# Reading a binder interface on SecB, one edit at a time

The target is SecB, a bacterial protein-export protein.

Target sequence: MSEQEKNNDESNGSNGSNNNSGAGNNAEKGQDQQFGLQKVYLKDTSFETPNSPEIFTEEWKPAVNVELGTSGKLLSENVHEIVLTVTVTAKLDEKVAYLAEVHQAGVFTMSGFNDDERAHMQGSYCPNILFPYAREAVSDLIGKGGFPQLLLAPVNFDALMAQGQQQLQEQQATAASASTTTEDVVH

Starting binder sequence: RRRRRRRLERFLRRLRRILENFENDRNIESAYRRLEIYIEVMMQYYPDAREALSAFLEEFRYLRSTGDREAIIDFLRRFIRYVEEMARREQ

Here is the predicted structure of the unmutated complex.
Amino acid sequence: MSEQEKNNDESNGSNGSNNNSGAGNNAEKGQDQQFGLQKVYLKDTSFETPNSPEIFTEEWKPAVNVELGTSGKLLSENVHEIVLTVTVTAKLDEKVAYLAEVHQAGVFTMSGFNDDERAHMQGSYCPNILFPYAREAVSDLIGKGGFPQLLLAPVNFDALMAQGQQQLQEQQATAASASTTTEDVVH
Amino acid sequence: RRRRRRRLERFLRRLRRILENFENDRNIESAYRRLEIYIEVMMQYYPDAREALSAFLEEFRYLRSTGDREAIIDFLRRFIRYVEEMARREQ
Repeated sequence: MSEQEKNNDESNGSNGSNNNSGAGNNAEKGQDQQFGLQKVYLKDTSFETPNSPEIFTEEWKPAVNVELGTSGKLLSENVHEIVLTVTVTAKLDEKVAYLAEVHQAGVFTMSGFNDDERAHMQGSYCPNILFPYAREAVSDLIGKGGFPQLLLAPVNFDALMAQGQQQLQEQQATAASASTTTEDVVH
Repeated sequence: RRRRRRRLERFLRRLRRILENFENDRNIESAYRRLEIYIEVMMQYYPDAREALSAFLEEFRYLRSTGDREAIIDFLRRFIRYVEEMARREQ
């Protein structure tokens, strides 16, 4: 009991990384913050094999594509469902060997976080917790489909958040420019 | 015939989720890539519809290049209706 209190004090003293360098505000906010994982569940799966069984006669040299998506839903005060969607496609040249898709969900309690912090938890921290479960579900589907095992590599969700925000900003800038350019052009 | 209809219903569920992504401005870049993959997989399941599905894929690739979200939403509604009709023909 007292060691946990001591560890909490150490955590509060070391939490300066998420707001700014040189300010102690994070320590006080950290004491107000509570995070809990209530449930982890597989919300949906799907598996498509449009070229089975004929694909099994071909040499296994696939091009593998992995798409990740996240979504959140407020269930009640401070209680959120976060869903990590993982879509894996394997192709031999133009032939699809499989499409494996999982919707890996968790129910999280998040209190004492501001809007930016909550967005980061929903876009990075929570998906990172869910990812090992999604990895296992994907590997299981692929193996049951008769294909060689695929273990998804670790994902840096902080990097994915940054890249997605940049791409959205670039798409919005391009759409604004295209709208100006196409003012006189009818689609 | 019953298996083909169930598969089309799975694709309809996927397409409706993609539509929700665009309507709610969520996971857009992934939604673009997933939609392309779904159409490609459908083309390989349904050789008899491949020509029509290829035309949808070409239209999608053009609309993606423009970034016009309302046009993508309209495209998705038309495509979902096309797949619904495919599913009805399997009855």

Every structure and every outcome below is computed by a model, and none has been tested at the bench.

## The N-terminus, the connecting loop and helix 1

Begin at the binder's first residue. Arg1 sits in a loose stretch and has no lasting contact with the target. What does Arg1Ser do?

Prediction: binding is essentially unchanged, so the edit is not carried forward. Ser1 makes no lasting contact either. Changing size and charge here probably matters little because the position is away from the interface.

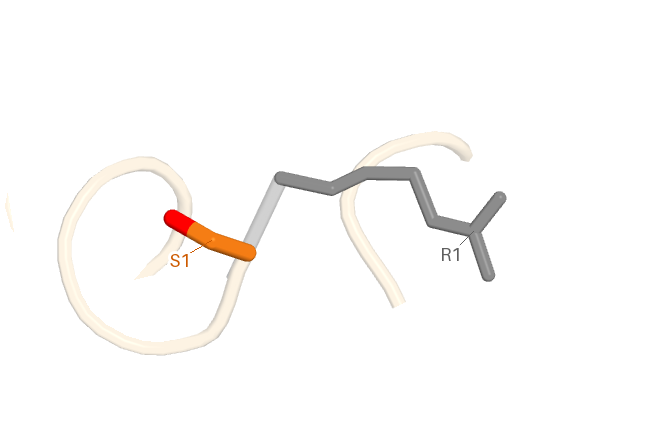
Close-up of Arg1Ser, with the old side chain in gray, the new one in orange and target residues in blue, though none is close enough to be drawn. Dashes in these pictures mark polar contacts in a single prediction; the text goes by what most predictions agree on, which may be fewer bonds.

Now take three edits together: Asn27Tyr/Arg33Leu/Ile37Pro. In the incumbent, loop residue Asn27 lies against the target's Gly69 and hydrogen-bonds to the backbone of Thr70. On helix 2, Arg33 forms a salt bridge with target Glu67, and Ile37 rests on target Thr89. Can the binder absorb all three?

Prediction: the candidate is expected to be a much weaker binder, and the incumbent stays. Tyr27 loses both contacts, Leu33 only grazes Glu67, and Pro37 meets target Leu99 instead of Thr89 as the whole pose moves. Proline generally disrupts helices, which may contribute, but the trio cannot show which edit does the harm.

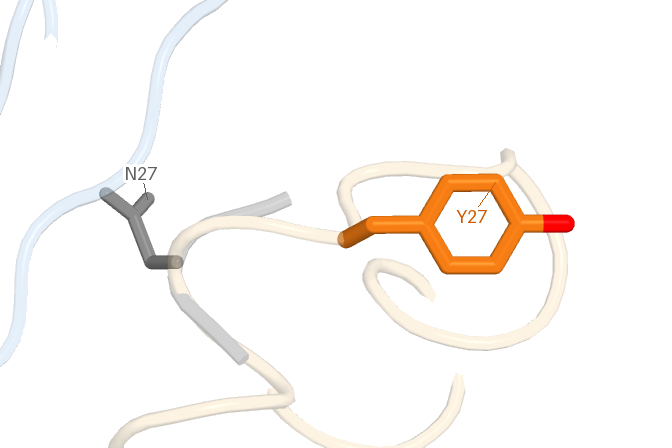
Close-up of Asn27Tyr, with the old binder laid onto the new pose and no target residue close enough to be drawn.

Next, helix 1. Arg14 hydrogen-bonds to target Ser46 and forms salt bridges with target Glu48 and Glu101. What if it becomes an aromatic residue, Arg14Phe?

Prediction: the modelled interaction gets much weaker, and Arg14 is retained. Phe14 settles against nothing on the target. The pose shifts, and Asn27 loses its contacts with Gly69 and Thr70, although the binder's Arg7 picks up a salt bridge with Glu48. A likely reason is that a rigid ring does not fit where a long, flexible side chain did.

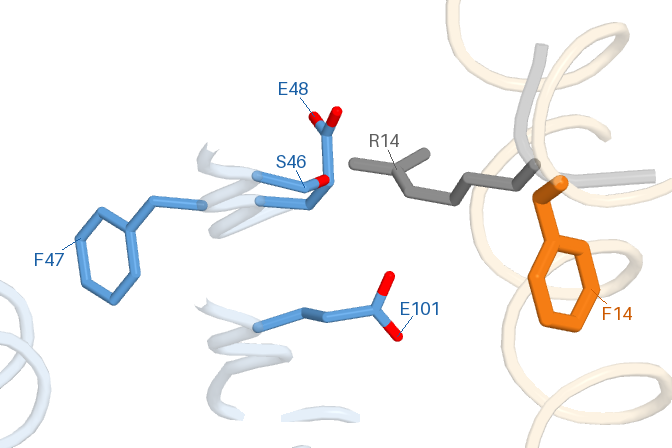
Close-up of Arg14Phe, with target residues Ser46, Phe47, Glu48 and Glu101.

## Across helices 1 and 2

Consider Arg17Tyr/Tyr32Leu/Glu40Gln. Arg17, on helix 1, has a salt bridge with target Asp44 and both packs against and hydrogen-bonds to target His103. Tyr32 has no lasting contact. Glu40, on helix 2, forms a salt bridge with target Lys91. Where does the balance fall?

Prediction: affinity stays about the same, and none of the three is kept. Tyr17 still lies against His103 and now hydrogen-bonds to target Ser71, while Gln40 holds Lys91 by a hydrogen bond. Leu32, like Tyr32, touches nothing steadily. Gains and losses may be cancelling, but the group does not say which edit does what.

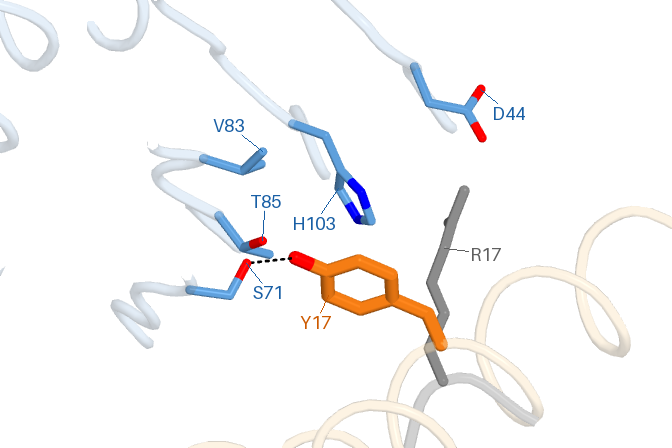
Close-up of Arg17Tyr, with target residues Asp44, Ser71, Val83, Thr85 and His103.

Here is a gentler-looking set: Arg13Lys/Asn27Tyr/Val41Ile. Arg13 pairs with target Asp44, Asn27 has the Gly69 and Thr70 contacts already described, and Val41 sits among target Pro50, Val96 and Leu99. Do such modest swaps pass unnoticed?

Prediction: they do not. The candidate is expected to bind far more weakly, and the incumbent stands. Yet Lys13 keeps its salt bridge, Tyr27 keeps both its contacts, and Ile41 even adds one with target Glu48. Elsewhere, Arg17 loses its salt bridge with Asp44. The contacts at the edited positions do not explain so large a drop.

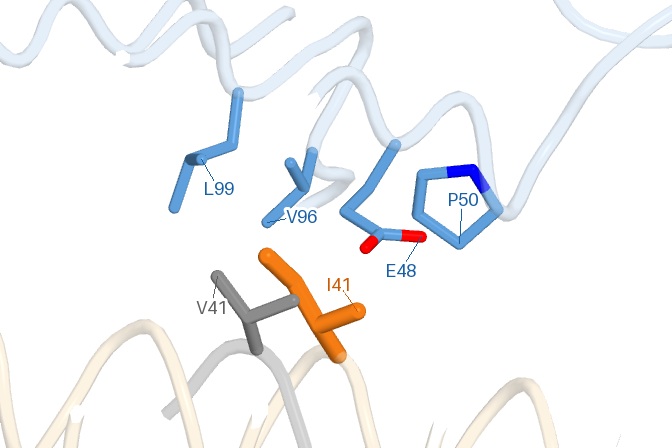
Close-up of Val41Ile, with target residues Glu48, Pro50, Val96 and Leu99.

What about Arg14Gln/Arg17Glu/Gln44Leu? Arg14 and Arg17 have the polar and charged contacts given above. Gln44, on helix 2, reaches target Pro50, Lys95 and Val96, and hydrogen-bonds to target Asn51 and to the backbone of Glu94 and Val96.

Prediction: binding is about level with the incumbent, which is retained. Gln14 keeps a hydrogen bond to Glu101. Glu17 keeps one to His103 but sits near Glu101, an acid beside an acid. Leu44 keeps only Pro50 and Val96. New salt bridges, from Arg7 to Glu48 and from Arg34 to Glu101, may offset these losses.

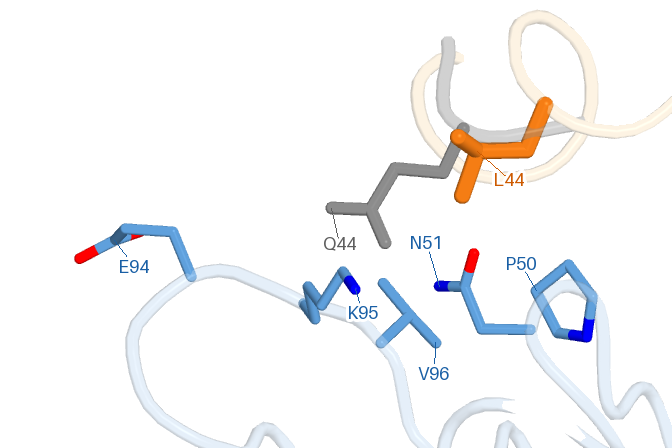
Close-up of Gln44Leu, with target residues Pro50, Asn51, Glu94, Lys95 and Val96.

## Tyr45, residue 17 and the far helix

Tyr45, on helix 2, hydrogen-bonds to target Glu48 and to the backbone of Thr49, and lies against Glu48, Thr49 and Pro50. Is another ring, Tyr45His, a fair substitute?

Prediction: the modelled interaction becomes far weaker, so Tyr45 stays. His45 still reaches Glu48 and Pro50 but loses Thr49 entirely. New contacts from Arg7 to Glu48 do not make up the difference. The smaller ring probably cannot cover the same patch.

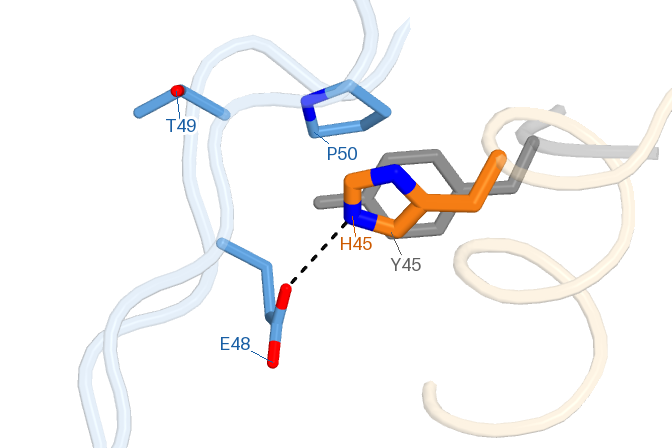
Close-up of Tyr45His, with target residues Glu48, Thr49 and Pro50.

Arg17 returns, this time alone: Arg17Tyr. The old side chain contacts target Asp44 and His103, with a salt bridge to the first. What does the single edit do?

Prediction: affinity is higher, and this candidate becomes the incumbent, carrying Tyr17 forward. Tyr17 gives up the salt bridge, keeps its packing against His103 and hydrogen-bonds to Ser71. Nearby, Arg26 forms a backbone-to-backbone hydrogen bond with target Thr70, and Asn27 switches its hydrogen bond to the backbone of Leu68. Tyrosine may suit this spot because it offers both an aromatic face and a polar group.

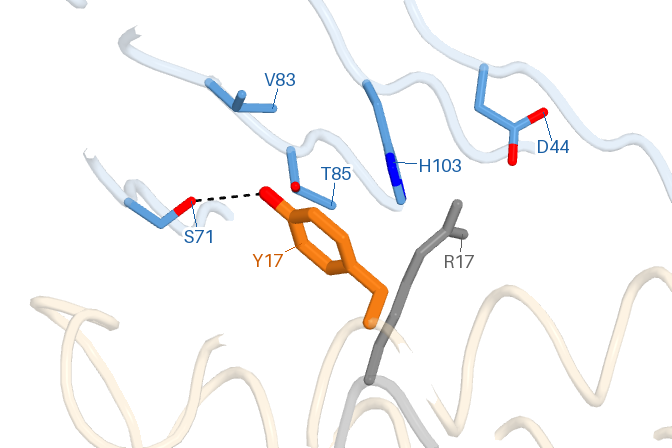
Close-up of Arg17Tyr, with target residues Asp44, Ser71, Val83, Thr85 and His103.

Glu90 lies on helix 4, near the binder's C-terminus, with no lasting target contact. Does removing its charge, in Glu90Ala, register?

Prediction: there is no meaningful change, and Glu90 remains. Ala90 touches the target no more than Glu90 did, which is the likely reason.

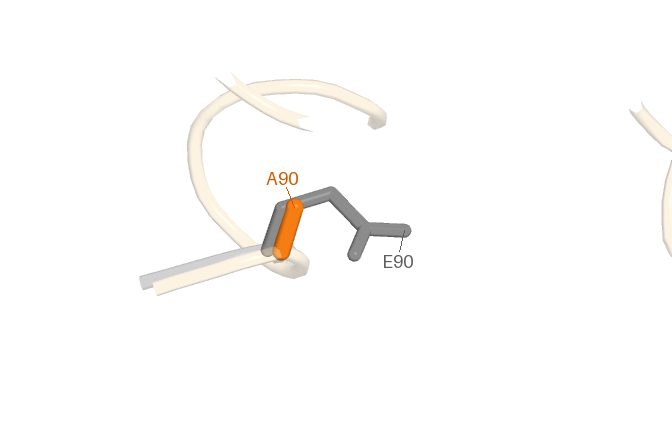
Close-up of Glu90Ala, with no target residue close enough to be drawn.

## The Glu67 side of helix 2, and Tyr45 again

Arg33 packs against target Glu67 and forms a salt bridge with it. Does Arg33Lys, which keeps the positive charge, keep the binding?

Prediction: binding holds steady, and the incumbent is unchanged. Lys33 still lies against Glu67, though the salt bridge is no longer seen. Tyr17 moves its hydrogen bond from Ser71 to Asp44, and Asn27 regains Gly69 and Thr70. The salt bridge may therefore add little here.

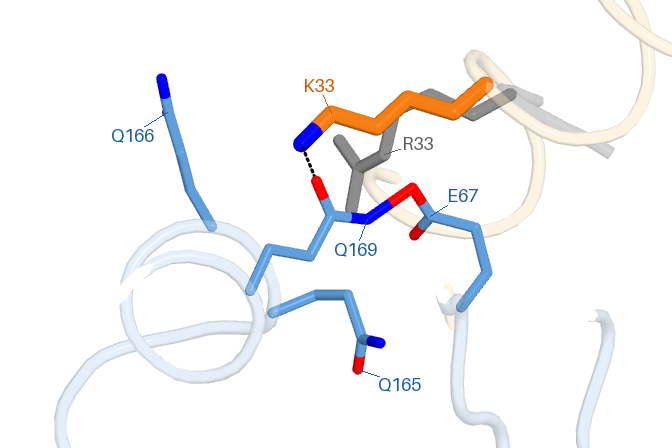
Close-up of Arg33Lys, with target residues Glu67, Gln165, Gln166 and Gln169.

One position along, Arg34 stretches over target Glu67, Thr85 and Thr87. What is left after Arg34Ala?

Prediction: the candidate is a weaker binder, and Arg34 is kept. Ala34 has no lasting contact, and the pose shifts. Alanine is probably too short to reach what arginine covers.

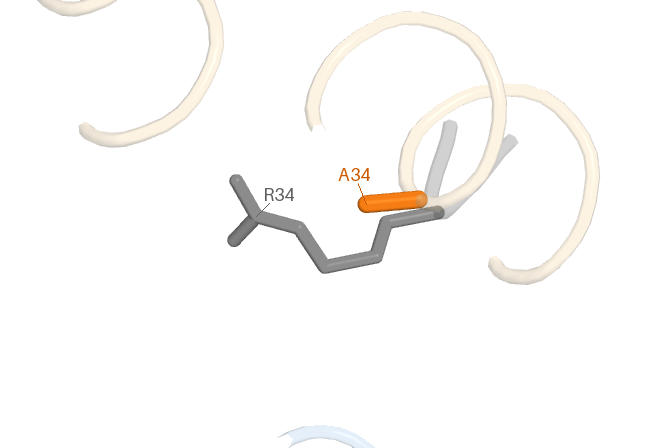
Close-up of Arg34Ala, with the old binder laid onto the new pose and no target residue close enough to be drawn.

Now combine Arg14Met/Arg33Lys/Tyr45Arg. In the current incumbent, Arg14 hydrogen-bonds to Ser46 and leans on Glu101. Arg33 pairs with Glu67, and Tyr45 covers Glu48, Thr49 and Pro50. What should we expect?

Prediction: affinity is far lower, and all three edits are dropped. Met14 rests on Ser46, Lys33 hydrogen-bonds to target Gln169, and Arg45 keeps only a salt bridge with Glu48. The lost Thr49 and Pro50 contacts are a plausible cause, but the three edits are not separated here.

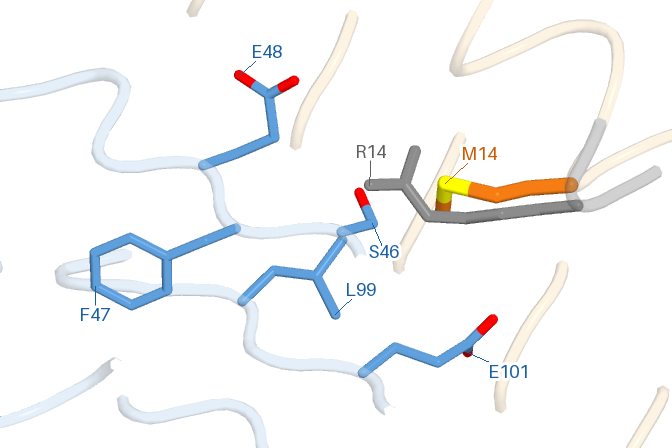
Close-up of Arg14Met, with target residues Ser46, Phe47, Glu48, Leu99 and Glu101.

Back to Arg33 and its salt bridge with Glu67. What if the charge goes altogether, in Arg33Val?

Prediction: the modelled interaction is no stronger or weaker, and Arg33 stays for now. Val33 still packs against Glu67. As with lysine, the salt bridge appears dispensable.

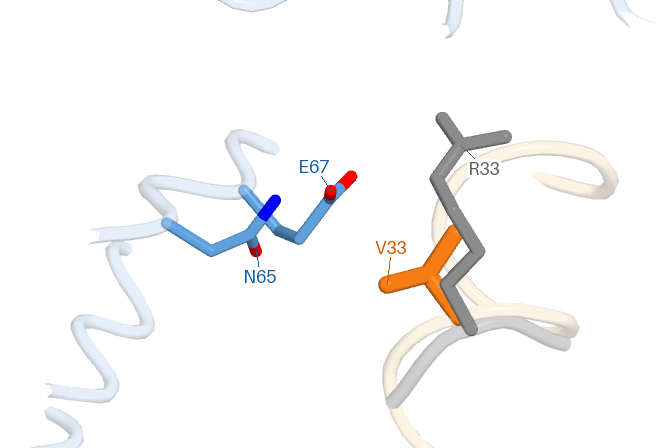
Close-up of Arg33Val, with the old binder laid onto the new pose and target residues Asn65 and Glu67.

## Charges at the edges, and residue 14

Glu40 forms a salt bridge with target Lys91. What follows if its charge is reversed, in Glu40Lys?

Prediction: binding is reduced, and Glu40 remains. Lys40 now sits near Lys91, positive beside positive, and repulsion is the likely reason.

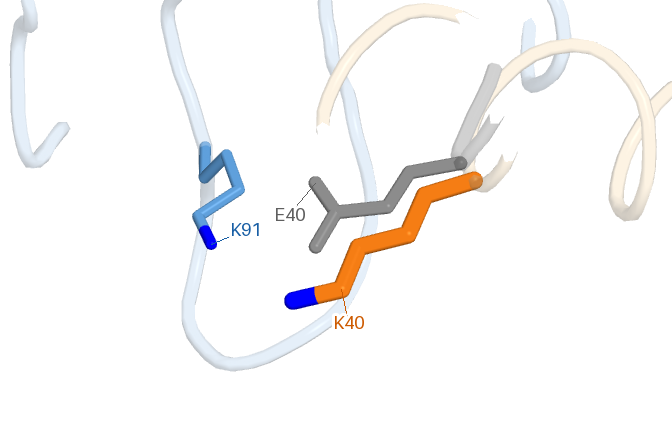
Close-up of Glu40Lys, with target residue Lys91.

Loop residue Asp25 lightly brushes target Gly69, Thr70 and Ser71. Does Asp25Asn, similar in size but uncharged, matter?

Prediction: affinity is about the same, and Asp25 is kept. Asn25 loses even that light touch, while Asn27 recovers its contacts with Gly69 and Thr70. The original contact was probably too slight to count for much.

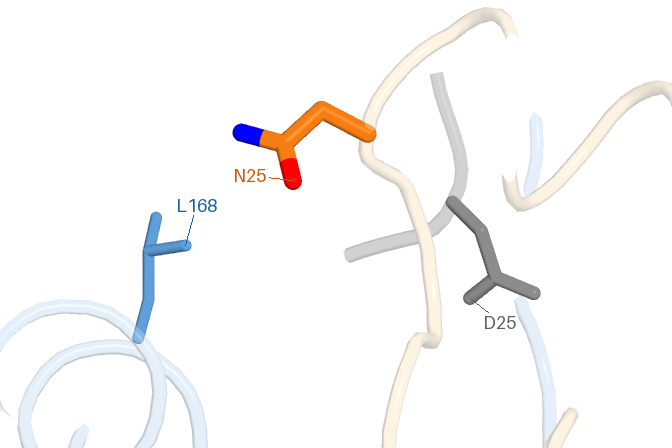
Close-up of Asp25Asn, with the old binder laid onto the new pose and target residue Leu168.

Finally in this region, Arg14Met/Phe22Leu/Arg33Lys. Arg14 hydrogen-bonds to Ser46 and leans on Glu101, Phe22 has no lasting target contact, and Arg33 pairs with Glu67. How does this trio fare?

Prediction: the candidate is expected to be a stronger binder and becomes the incumbent, with all three edits carried forward. Met14 packs against Asp44 and Ser46, Lys33 keeps the salt bridge with Glu67, and Leu22 still touches nothing steadily. Tyr17 now packs against and hydrogen-bonds to Asp44. A flexible, nonpolar Met14 may settle well here. Since Arg33Lys alone changed nothing, the gain probably involves Arg14Met, Phe22Leu or the combination.

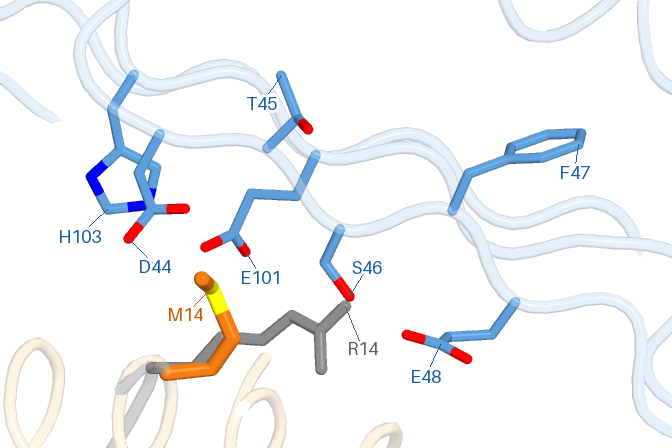
Close-up of Arg14Met, with target residues Asp44, Thr45, Ser46, Phe47, Glu48, Glu101 and His103.

That incumbent is the overall best: the starting binder plus Arg17Tyr, Arg14Met, Phe22Leu and Arg33Lys. It is predicted to bind more strongly than the start.

Final binder sequence: RRRRRRRLERFLRMLRYILENLENDRNIESAYKRLEIYIEVMMQYYPDAREALSAFLEEFRYLRSTGDREAIIDFLRRFIRYVEEMARREQ

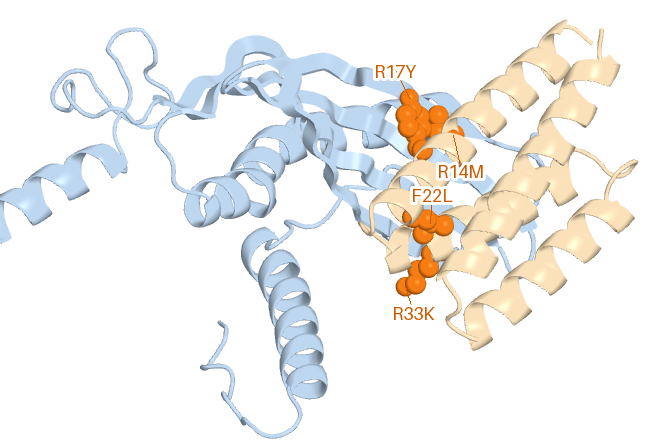
The whole final complex, with the target in pale blue, the binder in pale orange and the side chains that differ from the start as orange spheres.

## What SecB wants from a binder

The predictions favor two binder helices laid across SecB's strands, with the loop between them near Gly69 and Thr70.

On helix 1, position 17 favors tyrosine, near Asp44 and His103. Position 14 seems to favor a flexible side chain. Phenylalanine alone is predicted to be costly, while methionine appears in the best design, though never tested by itself.

On helix 2, position 45 favors tyrosine, which covers Glu48, Thr49 and Pro50. Histidine alone is strongly disfavored, and arginine appears only in a poor group. Position 34 wants a long side chain rather than alanine. Position 40, facing Lys91, should not be positive; glutamine was tolerated, but only within a group. Position 33 is forgiving, accepting arginine, lysine or valine against Glu67.

Some doubts remain. Asn27Tyr appears in two much weaker groups, so it is suspect but unproven. Leucine at 44 was tolerated only in company, and isoleucine at 41 was never isolated.

Positions 1, 25 and 90 have little or no target contact, and the edits tried there change little. Contacts near residues 17, 26 and 27 also rearrange in candidates that are stronger, weaker or unchanged, so a new hydrogen bond there is poor evidence of a gain on its own.